Designing a nanobody against a Cryobacterium tetratricopeptide repeat protein

How does a binder cover a greasy patch that is bordered by charges? Burying nonpolar side chains is favorable, but a charged group stripped of water needs a partner in return. That was the problem posed by a helical surface on a tetratricopeptide repeat protein from Cryobacterium.

The target sequence, possibly one domain of the protein, was: MHEWTRLAAYARQHRGKVYFDQGNFDGALADFTAAVFLREKDGADADELDSSLLAVAVVESHIAARGLPA

The starting nanobody was: EVQLVESGGGLVQPGGSLRLSCAASGFTFSAYFMSWVRQAPGKGLEWVATISDDSDLIDYVDSVKGRFTISRDNAKKSLYLQMNSLRAEDTAVYYCAKGGYYATASRLDYRGQGTLVTVSS

Here is the predicted structure of the unmutated complex.
């Protein structure tokens, strides 16, 4: 169970990075959020969880910027 | 603007069932994890359930496992909570929330008025 969860979180983190590089911020958000969810559930180490939390925060800032004038 | 509108609450007897609905607008619903949270009278906010954007990741607080089912319909921008085998301790105002950090209800974006569920013992 934990090995499958760790692999799923890793896959979501990496696909999220691909979506982010493509400018698909909605897809990236979903994948990074999934990585956070899975890593919290698995009890991942702080570095892995913090990486996913940072990715969510970064992509959220890009989504918020879409609503700014200019 | 983000809007979340809950409905489906009511008064039921113990052992009864209710189905809660949440209508979402103002954001890309299909990109977000969604959650249900609840607040019993005089108590703090409690996380109940979370569902991923495509419904492939679901979790519940232990006290409702096997009795409640979270679901969503992305085409209708709607979130649901089927509540079966209701107990007095399920009495609360239930809120739909945008976000998916399970076990951290205080980080979830809940904005609606909630829907009251009363289970009379």
């Amino acid at each position: 169970m934990h090995e499958w969860t760790r692999l799923a979180a890793y896959a979501r983190q990496h696909r999220g990075k691909v979506y982010f590089d493509q400018g698909n911020f909605d897809g990236a958000l979903a994948d990074f959020t999934a990585a956070v969810f899975l890593r919290e559930k698995d009890g991942a180490d702080a570095d892995e969880l913090d990486s996913s939390l940072l990715a969510v925060a970064v992509v959220e800032s890009h989504i918020a910027a879409r609503g700014l004038p200019a | 603007e983000v809007q979340l509108v809950e409905s489906g609450g009511g008064l039921v007897q113990p052992g009864g069932s209710l189905r809660l609905s949440c209508a979402a607008s103002g954001f890309t619903f299909s990109a977000y994890f969604m959650s249900w949270v609840r607040q019993a009278p005089g108590k703090g906010l409690e996380w109940v359930a979370t569902i991923s954007d495509d419904s492939d990741l679901i979790d519940y607080v232990d006290s409702v496992k096997g009795r409640f089912t979270i679901s969503r319909d992305n085409a209708k921008k709607s979130l649901y909570l089927q509540m079966n085998s209701l107990r007095a301790e399920d009495t609360a105002v239930y809120y739909c929330a945008k976000g998916g950090y399970y076990a951290t209800a205080s980080r979830l974006d809940y904005r609606g008025q909630g829907t009251l569920v009363t289970v009379s013992s």

All structures and binding outcomes here came from computational prediction, not measurement. Residues are numbered sequentially along each chain, not by an antibody scheme.

At the start, the binder's CDR1 loop lay against target Asp26 and Leu29, with its Phe33 covering target Thr33, Ala34 and Phe37. CDR2 also packed around Phe37 and formed salt bridges to target Arg12 and Lys41. From CDR3, Tyr101 met target Val36.

The first mutant, G99F/A103R/S106R, was expected to be a much stronger binder than the start. None of these CDR3 positions had held a steady contact. Now Phe99 lay against target Thr33 and Phe37, and Arg106 leaned on Phe37 while pairing with target Glu40. Arg103 only grazed target Leu53. Binder Tyr101 also gained a hydrogen bond to Glu40. Covering nonpolar surface while satisfying a neighboring charge probably helped, though no substitution was isolated. This became the current lead.

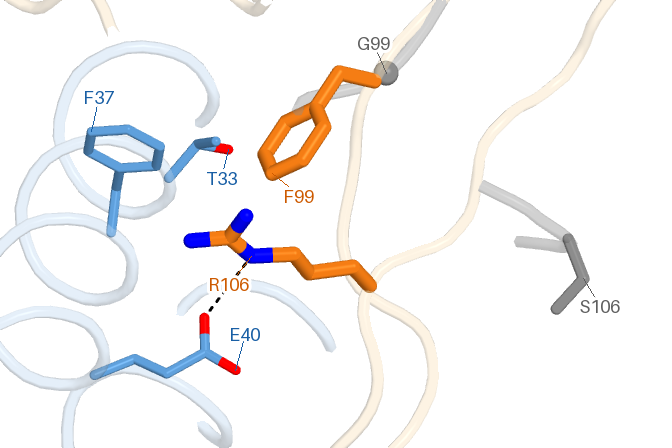
S106R and G99F beside target Thr33, Phe37 and Glu40, with old side chains gray, new ones orange and target residues blue. Each close-up shows one of several predicted models, with close polar atoms joined by dashes; the discussion ignores those that don't recur across predictions.

F99V/Y101N/R106K was expected to be a much weaker binder than the current lead. It could not be placed reliably on the target. Valine and asparagine removed the CDR3 rings that had covered target Thr33, Val36 and Phe37, and retaining a positive charge with lysine was apparently not enough.

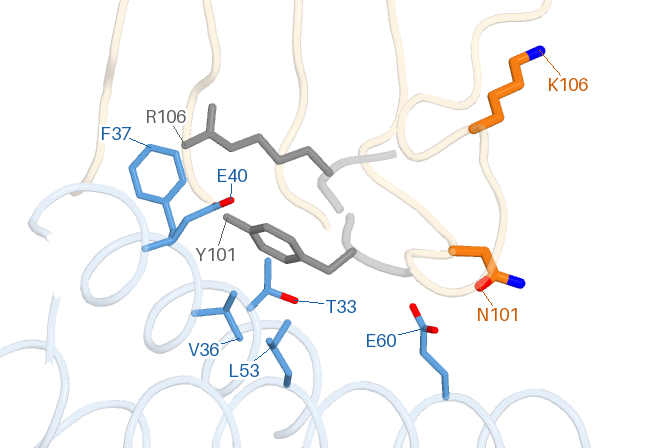
Y101N and R106K on the earlier pose, near target Thr33, Val36, Phe37 and Glu40.

With L57Y/D59S/R106G, the expectation was a far weaker binder, and no trustworthy complex emerged. In CDR2, Leu57 had fitted against target Ala34, Phe37 and Leu38, while Asp59 had contributed little contact. Tyrosine may have fitted less well, and glycine could not replace the arginine's salt bridge to target Glu40.

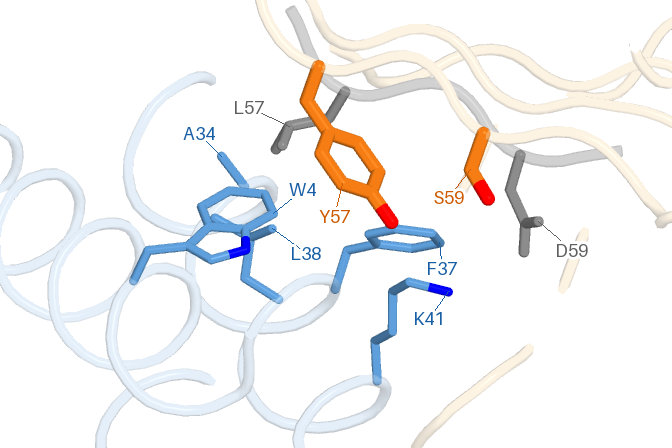
L57Y and D59S with target Ala34, Phe37, Leu38 and Lys41.

T28S/Y32S/R103S was also expected to bind much more weakly, with its placement uncertain. In CDR1, Thr28 had rested on target Asp26 and Tyr32 on target Leu29, whereas Arg103 had been marginal. Losing the aromatic cover over that leucine was a plausible cause.

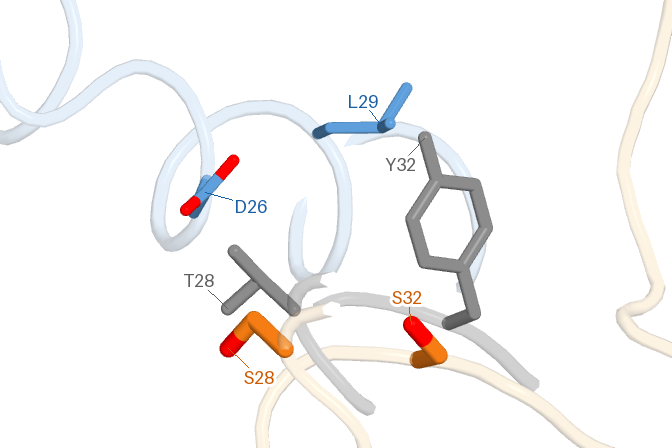
T28S and Y32S beside target Asp26 and Leu29.

Next came F33I/D53Y/D54G, expected to be a far weaker binder. Its new contacts could not be assigned. It gave up the ring over target Thr33, Ala34 and Phe37, together with CDR2 carboxylates that had paired with target Arg12, and either loss could have mattered.

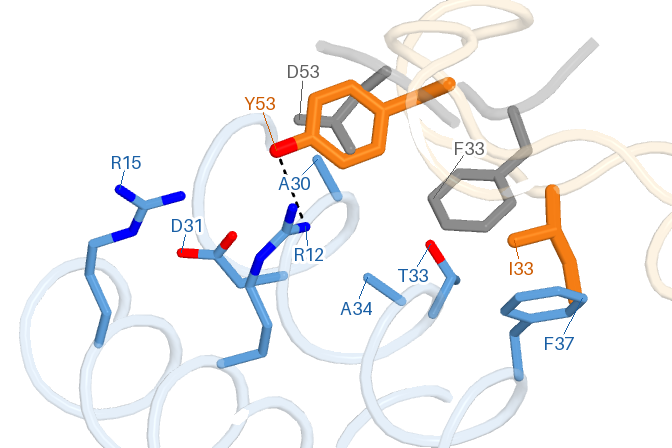
F33I and D53Y near target Arg12, Ala30, Thr33 and Phe37.

A31M/T50W/R106V gave what was expected to be a much weaker binder. The nanobody shifted, and its residue 31 moved from target Asp26 to Gly27. Trp50 in CDR2 reached target Phe37 and Leu38, where threonine had only brushed Phe37. Val106 met target Thr33, Val36 and Phe37 but could not pair with Glu40. Extra nonpolar contact seemingly did not repay the lost salt bridge and displaced CDR1.

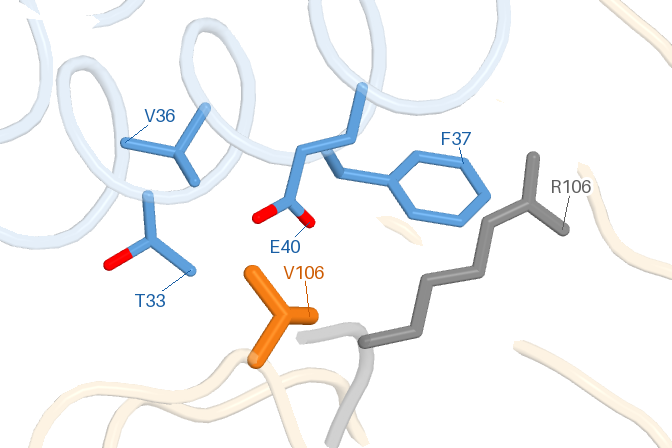
R106V with target Thr33, Val36, Phe37 and Glu40.

T28S/D59E/T104S was expected to be a stronger binder. Ser28 hydrogen-bonded to target Asp26, where threonine had simply packed. Glu59, a methylene longer than aspartate, settled against target Phe37, while Ser104 in CDR3 largely let go of target Leu53. The hydrogen bond or the added reach may have accounted for the gain. All three substitutions passed into the current lead.

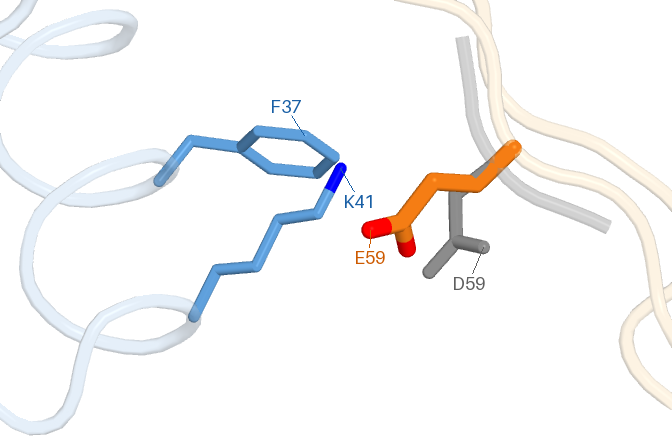
D59E beside target Phe37 and Lys41.

For S52D/D53E/Y101R, a much weaker binder was expected. The CDR2 substitutions left their own contacts essentially unchanged. Arg101 formed a salt bridge with target Glu40 but lacked the tyrosine's packing against target Thr33, Val36 and Leu53. The nanobody moved, and its Phe99 and Arg106 came off target Phe37. A new charge pair appeared to be poor compensation for a ring that offered both packing and a hydrogen bond.

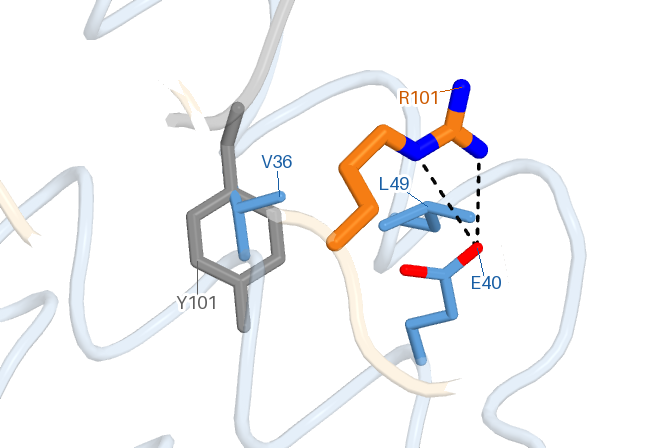
Y101R near target Val36, Glu40 and Leu49.

S28G/Y32E/D53R was expected to be a far weaker binder and had no dependable binding geometry. It removed the hydroxyl bonded to target Asp26 and the ring on target Leu29. It also put a positive charge where the binder had paired with target Arg12, which may have turned attraction into repulsion.

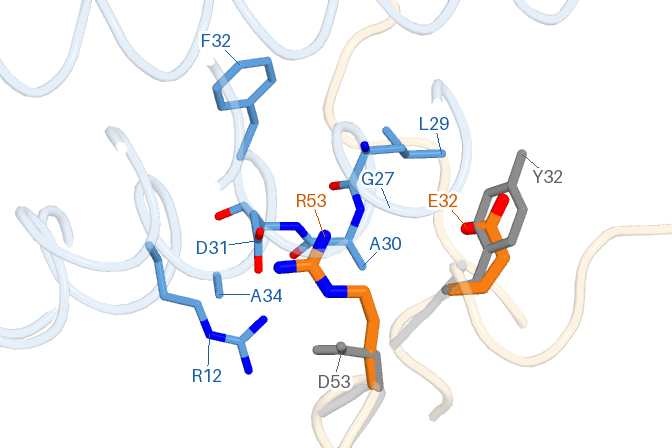
D53R and Y32E on the earlier pose, near target Arg12, Leu29, Ala30 and Asp31.

The pair A31R/L57Y was expected to make a much weaker binder. Arg31 lay on target Gly27 instead of Asp26, and Tyr57 added target Trp4 to the leucine's contacts with Phe37 and Leu38. In the shifted complex, binder Phe33 left target Thr33 and binder Asp53 left target Ala30. The larger side chains may have pushed the loops out of register.

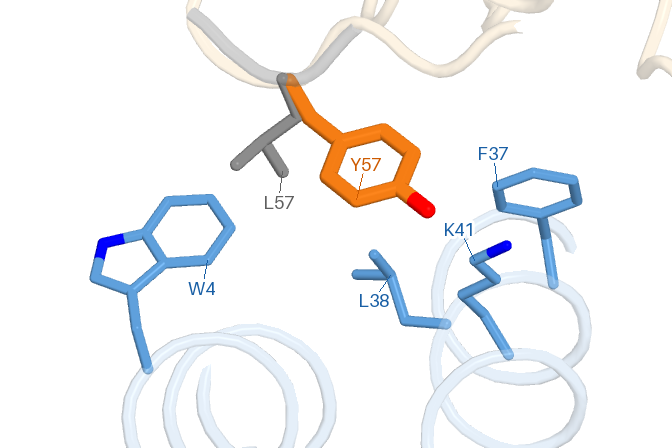
L57Y among target Trp4, Phe37, Leu38 and Lys41.

F33I/D53Y/R106G was expected to bind far more weakly, and its position on the target was unresolved. It removed side chains that had packed against target Phe37 and paired with target Arg12 and Glu40, probably undermining the center and edges of the interface together.

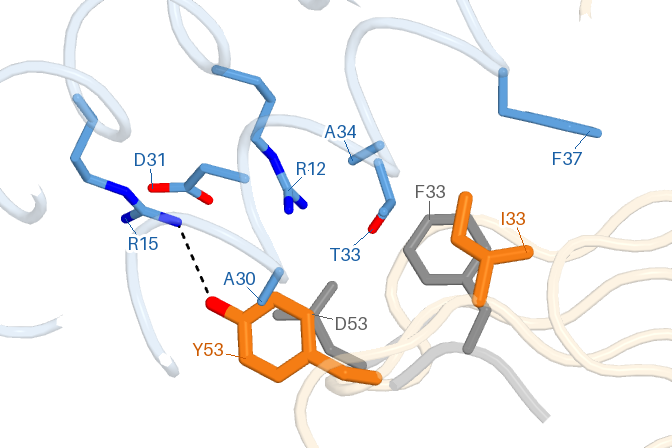
F33I and D53Y with target Arg12, Asp31, Ala34 and Phe37.

From A31I/L57I/Y101L came another mutant expected to be a much weaker binder. As the nanobody slid, Ile31 met target Ala30 instead of Asp26, and Ile57 kept target Leu38 but lost Phe37. Leu101 merely skimmed Phe37 and had no hydroxyl for target Glu40. Hydrophobicity alone seemed unable to stand in for shape and hydrogen bonding.

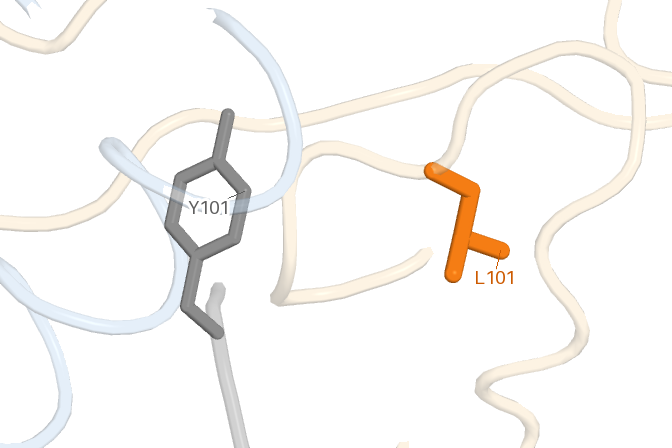
Y101L, with no target residue close enough to be drawn.

T50L/L57F, both in CDR2, was expected to be a weaker binder. Leu50 made fuller contact with target Phe37 than threonine had, but Phe57 held only target Leu38, and binder Phe99 lost Phe37 as well. Adding bulk beside that target ring may have displaced the side chains already using it.

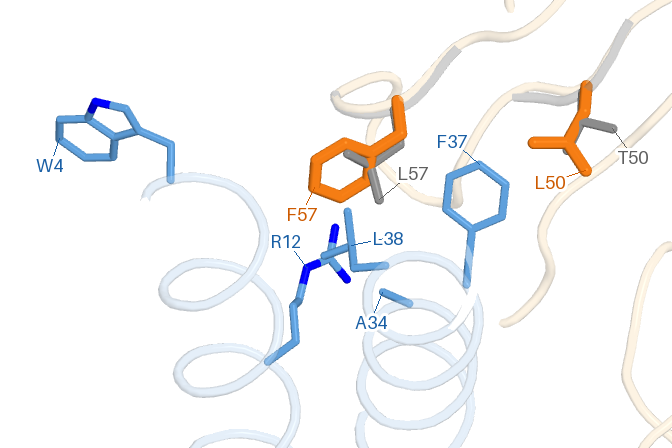
L57F and T50L near target Ala34, Phe37 and Leu38.

D53Y/E59D/S104G was expected to be a much weaker binder. Tyr53 traded the salt bridge to target Arg12 for hydrogen bonds to target Arg12, Arg15 and Asp31. The shorter Asp59 drew back from target Phe37, which binder Arg106 also lost, while Gly104 stayed as peripheral as serine. The neutral hydrogen bonds apparently did not offset these losses.

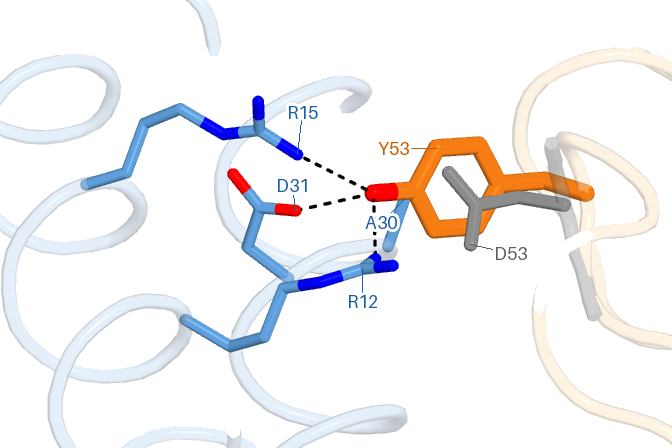
D53Y with target Arg12, Arg15, Ala30 and Asp31.

With S30L/D54Y, the expectation was a stronger binder. The substituted residues' contacts did not explain why: Leu30 in CDR1, like serine, hardly reached target Ala30, and Tyr54 gave up a salt bridge to target Arg12 without finding a steady partner. The benefit may have been indirect, since binder Asp56 took up pairing with Arg12 and binder Ser28 added packing against target Asp26. This mutant became the current lead.

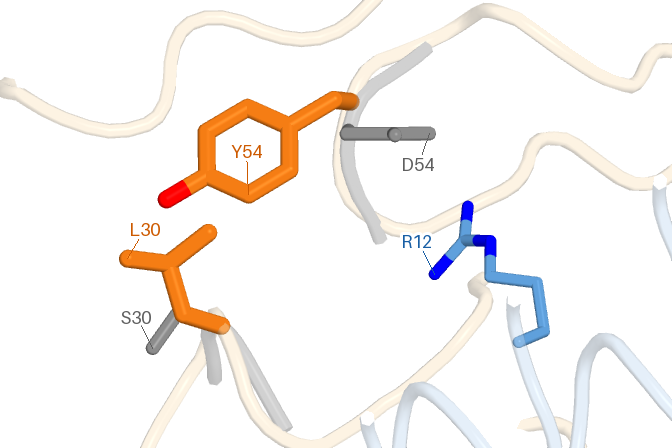
S30L and D54Y, shown with target Arg12.

Y32K/D53S/D56T was expected to be a far weaker binder than that lead, with no credible arrangement on the target. It removed the carboxylates now paired with target Arg12 and the ring on target Leu29, probably leaving that end of the site poorly held.

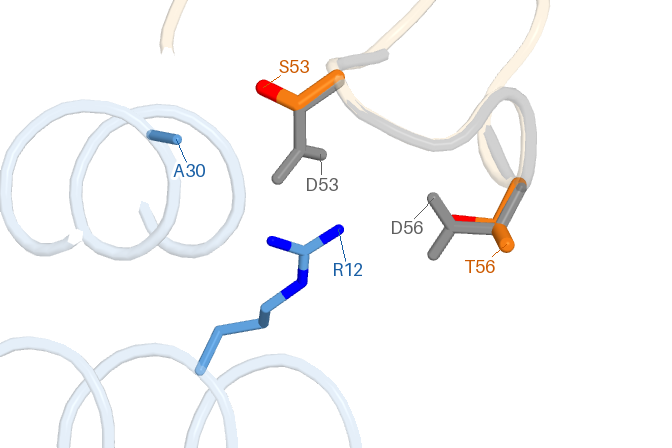
D53S and D56T on the earlier pose, beside target Arg12 and Ala30.

A much weaker binder was also expected from S28T/D53Y. Thr28 preserved the serine's contacts with target Asp26, making Tyr53 the likelier cause. It hydrogen-bonded to target Arg12 and Asp31 and packed more widely, but the salt bridge was gone, and binder Phe99 left target Thr33. Aspartate's charge seemed worth keeping even close to the like charge of target Asp31.

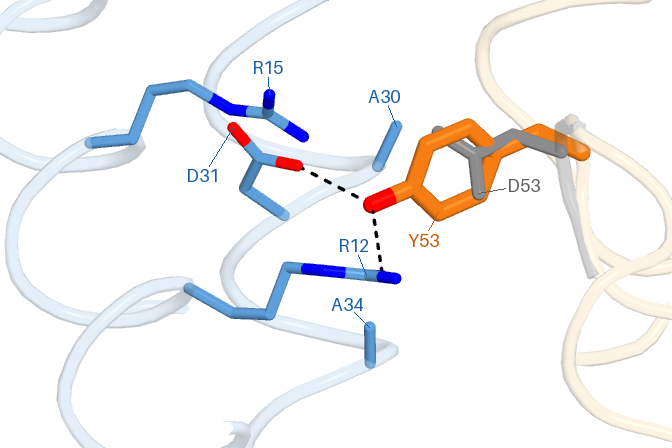
D53Y among target Arg12, Arg15, Ala30, Asp31 and Ala34.

A31S/E59D/R106D was expected to be a far weaker binder and could not be positioned with confidence. Ala31 had rested on target Asp26, and Glu59 had by now spanned target Phe37 and Lys41. Shortening the glutamate may have cost reach, while Asp106 would probably repel target Glu40, the arginine's former partner.

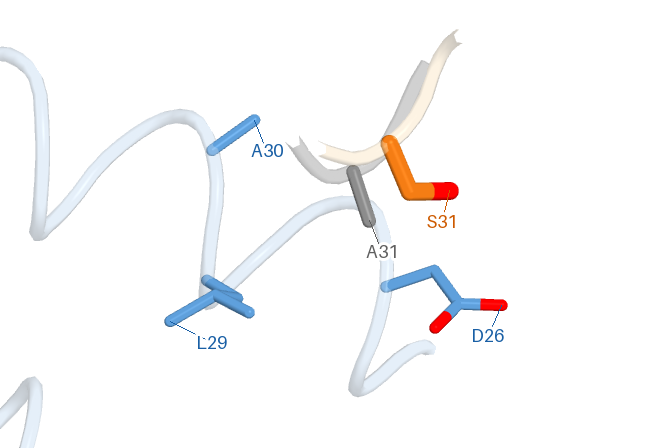
A31S near target Asp26, Leu29 and Ala30.

The best design overall therefore carried T28S/S30L/D54Y/D59E/G99F/A103R/T104S/S106R and was expected to be a much stronger binder than the start.

Its sequence was: EVQLVESGGGLVQPGGSLRLSCAASGFSFLAYFMSWVRQAPGKGLEWVATISDYSDLIEYVDSVKGRFTISRDNAKKSLYLQMNSLRAEDTAVYYCAKFGYYRSARRLDYRGQGTLVTVSS

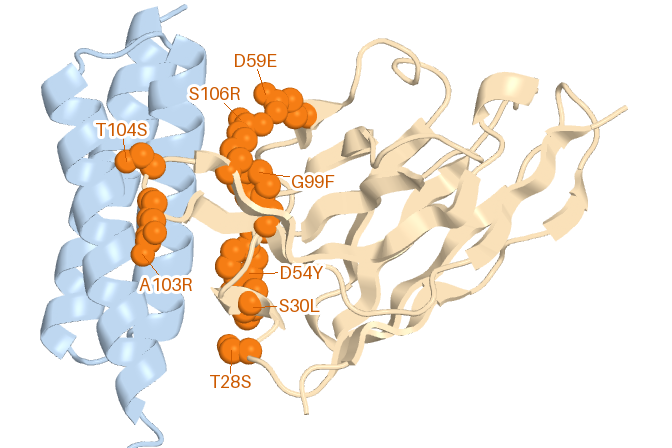
The whole final complex, with the target pale blue, the binder pale orange and side chains that differ from the start as orange spheres.

So what did this target want? The predictions favored aromatic side chains at binder positions 33, 99 and 101 over the patch formed by target Thr33, Ala34, Val36 and Phe37, with binder Leu57 alongside. Around that core they favored complementary partners: binder Asp53 and Asp56 for target Arg12, binder Glu59 for target Lys41, and binder Arg106 and Tyr101 for target Glu40. In CDR1, they favored small Ser28 and Ala31 against target Asp26, and the Tyr32 ring on target Leu29.

They disfavored added bulk at binder positions 31, 50 and 57, reversed charges, and every replacement tried for binder Asp53, Tyr101 or Arg106. Because substitutions always came in groups, these single-position preferences remained inferences. Taken together, the predictions favored filling unused space and pairing nearby charges while leaving the aromatic core in place.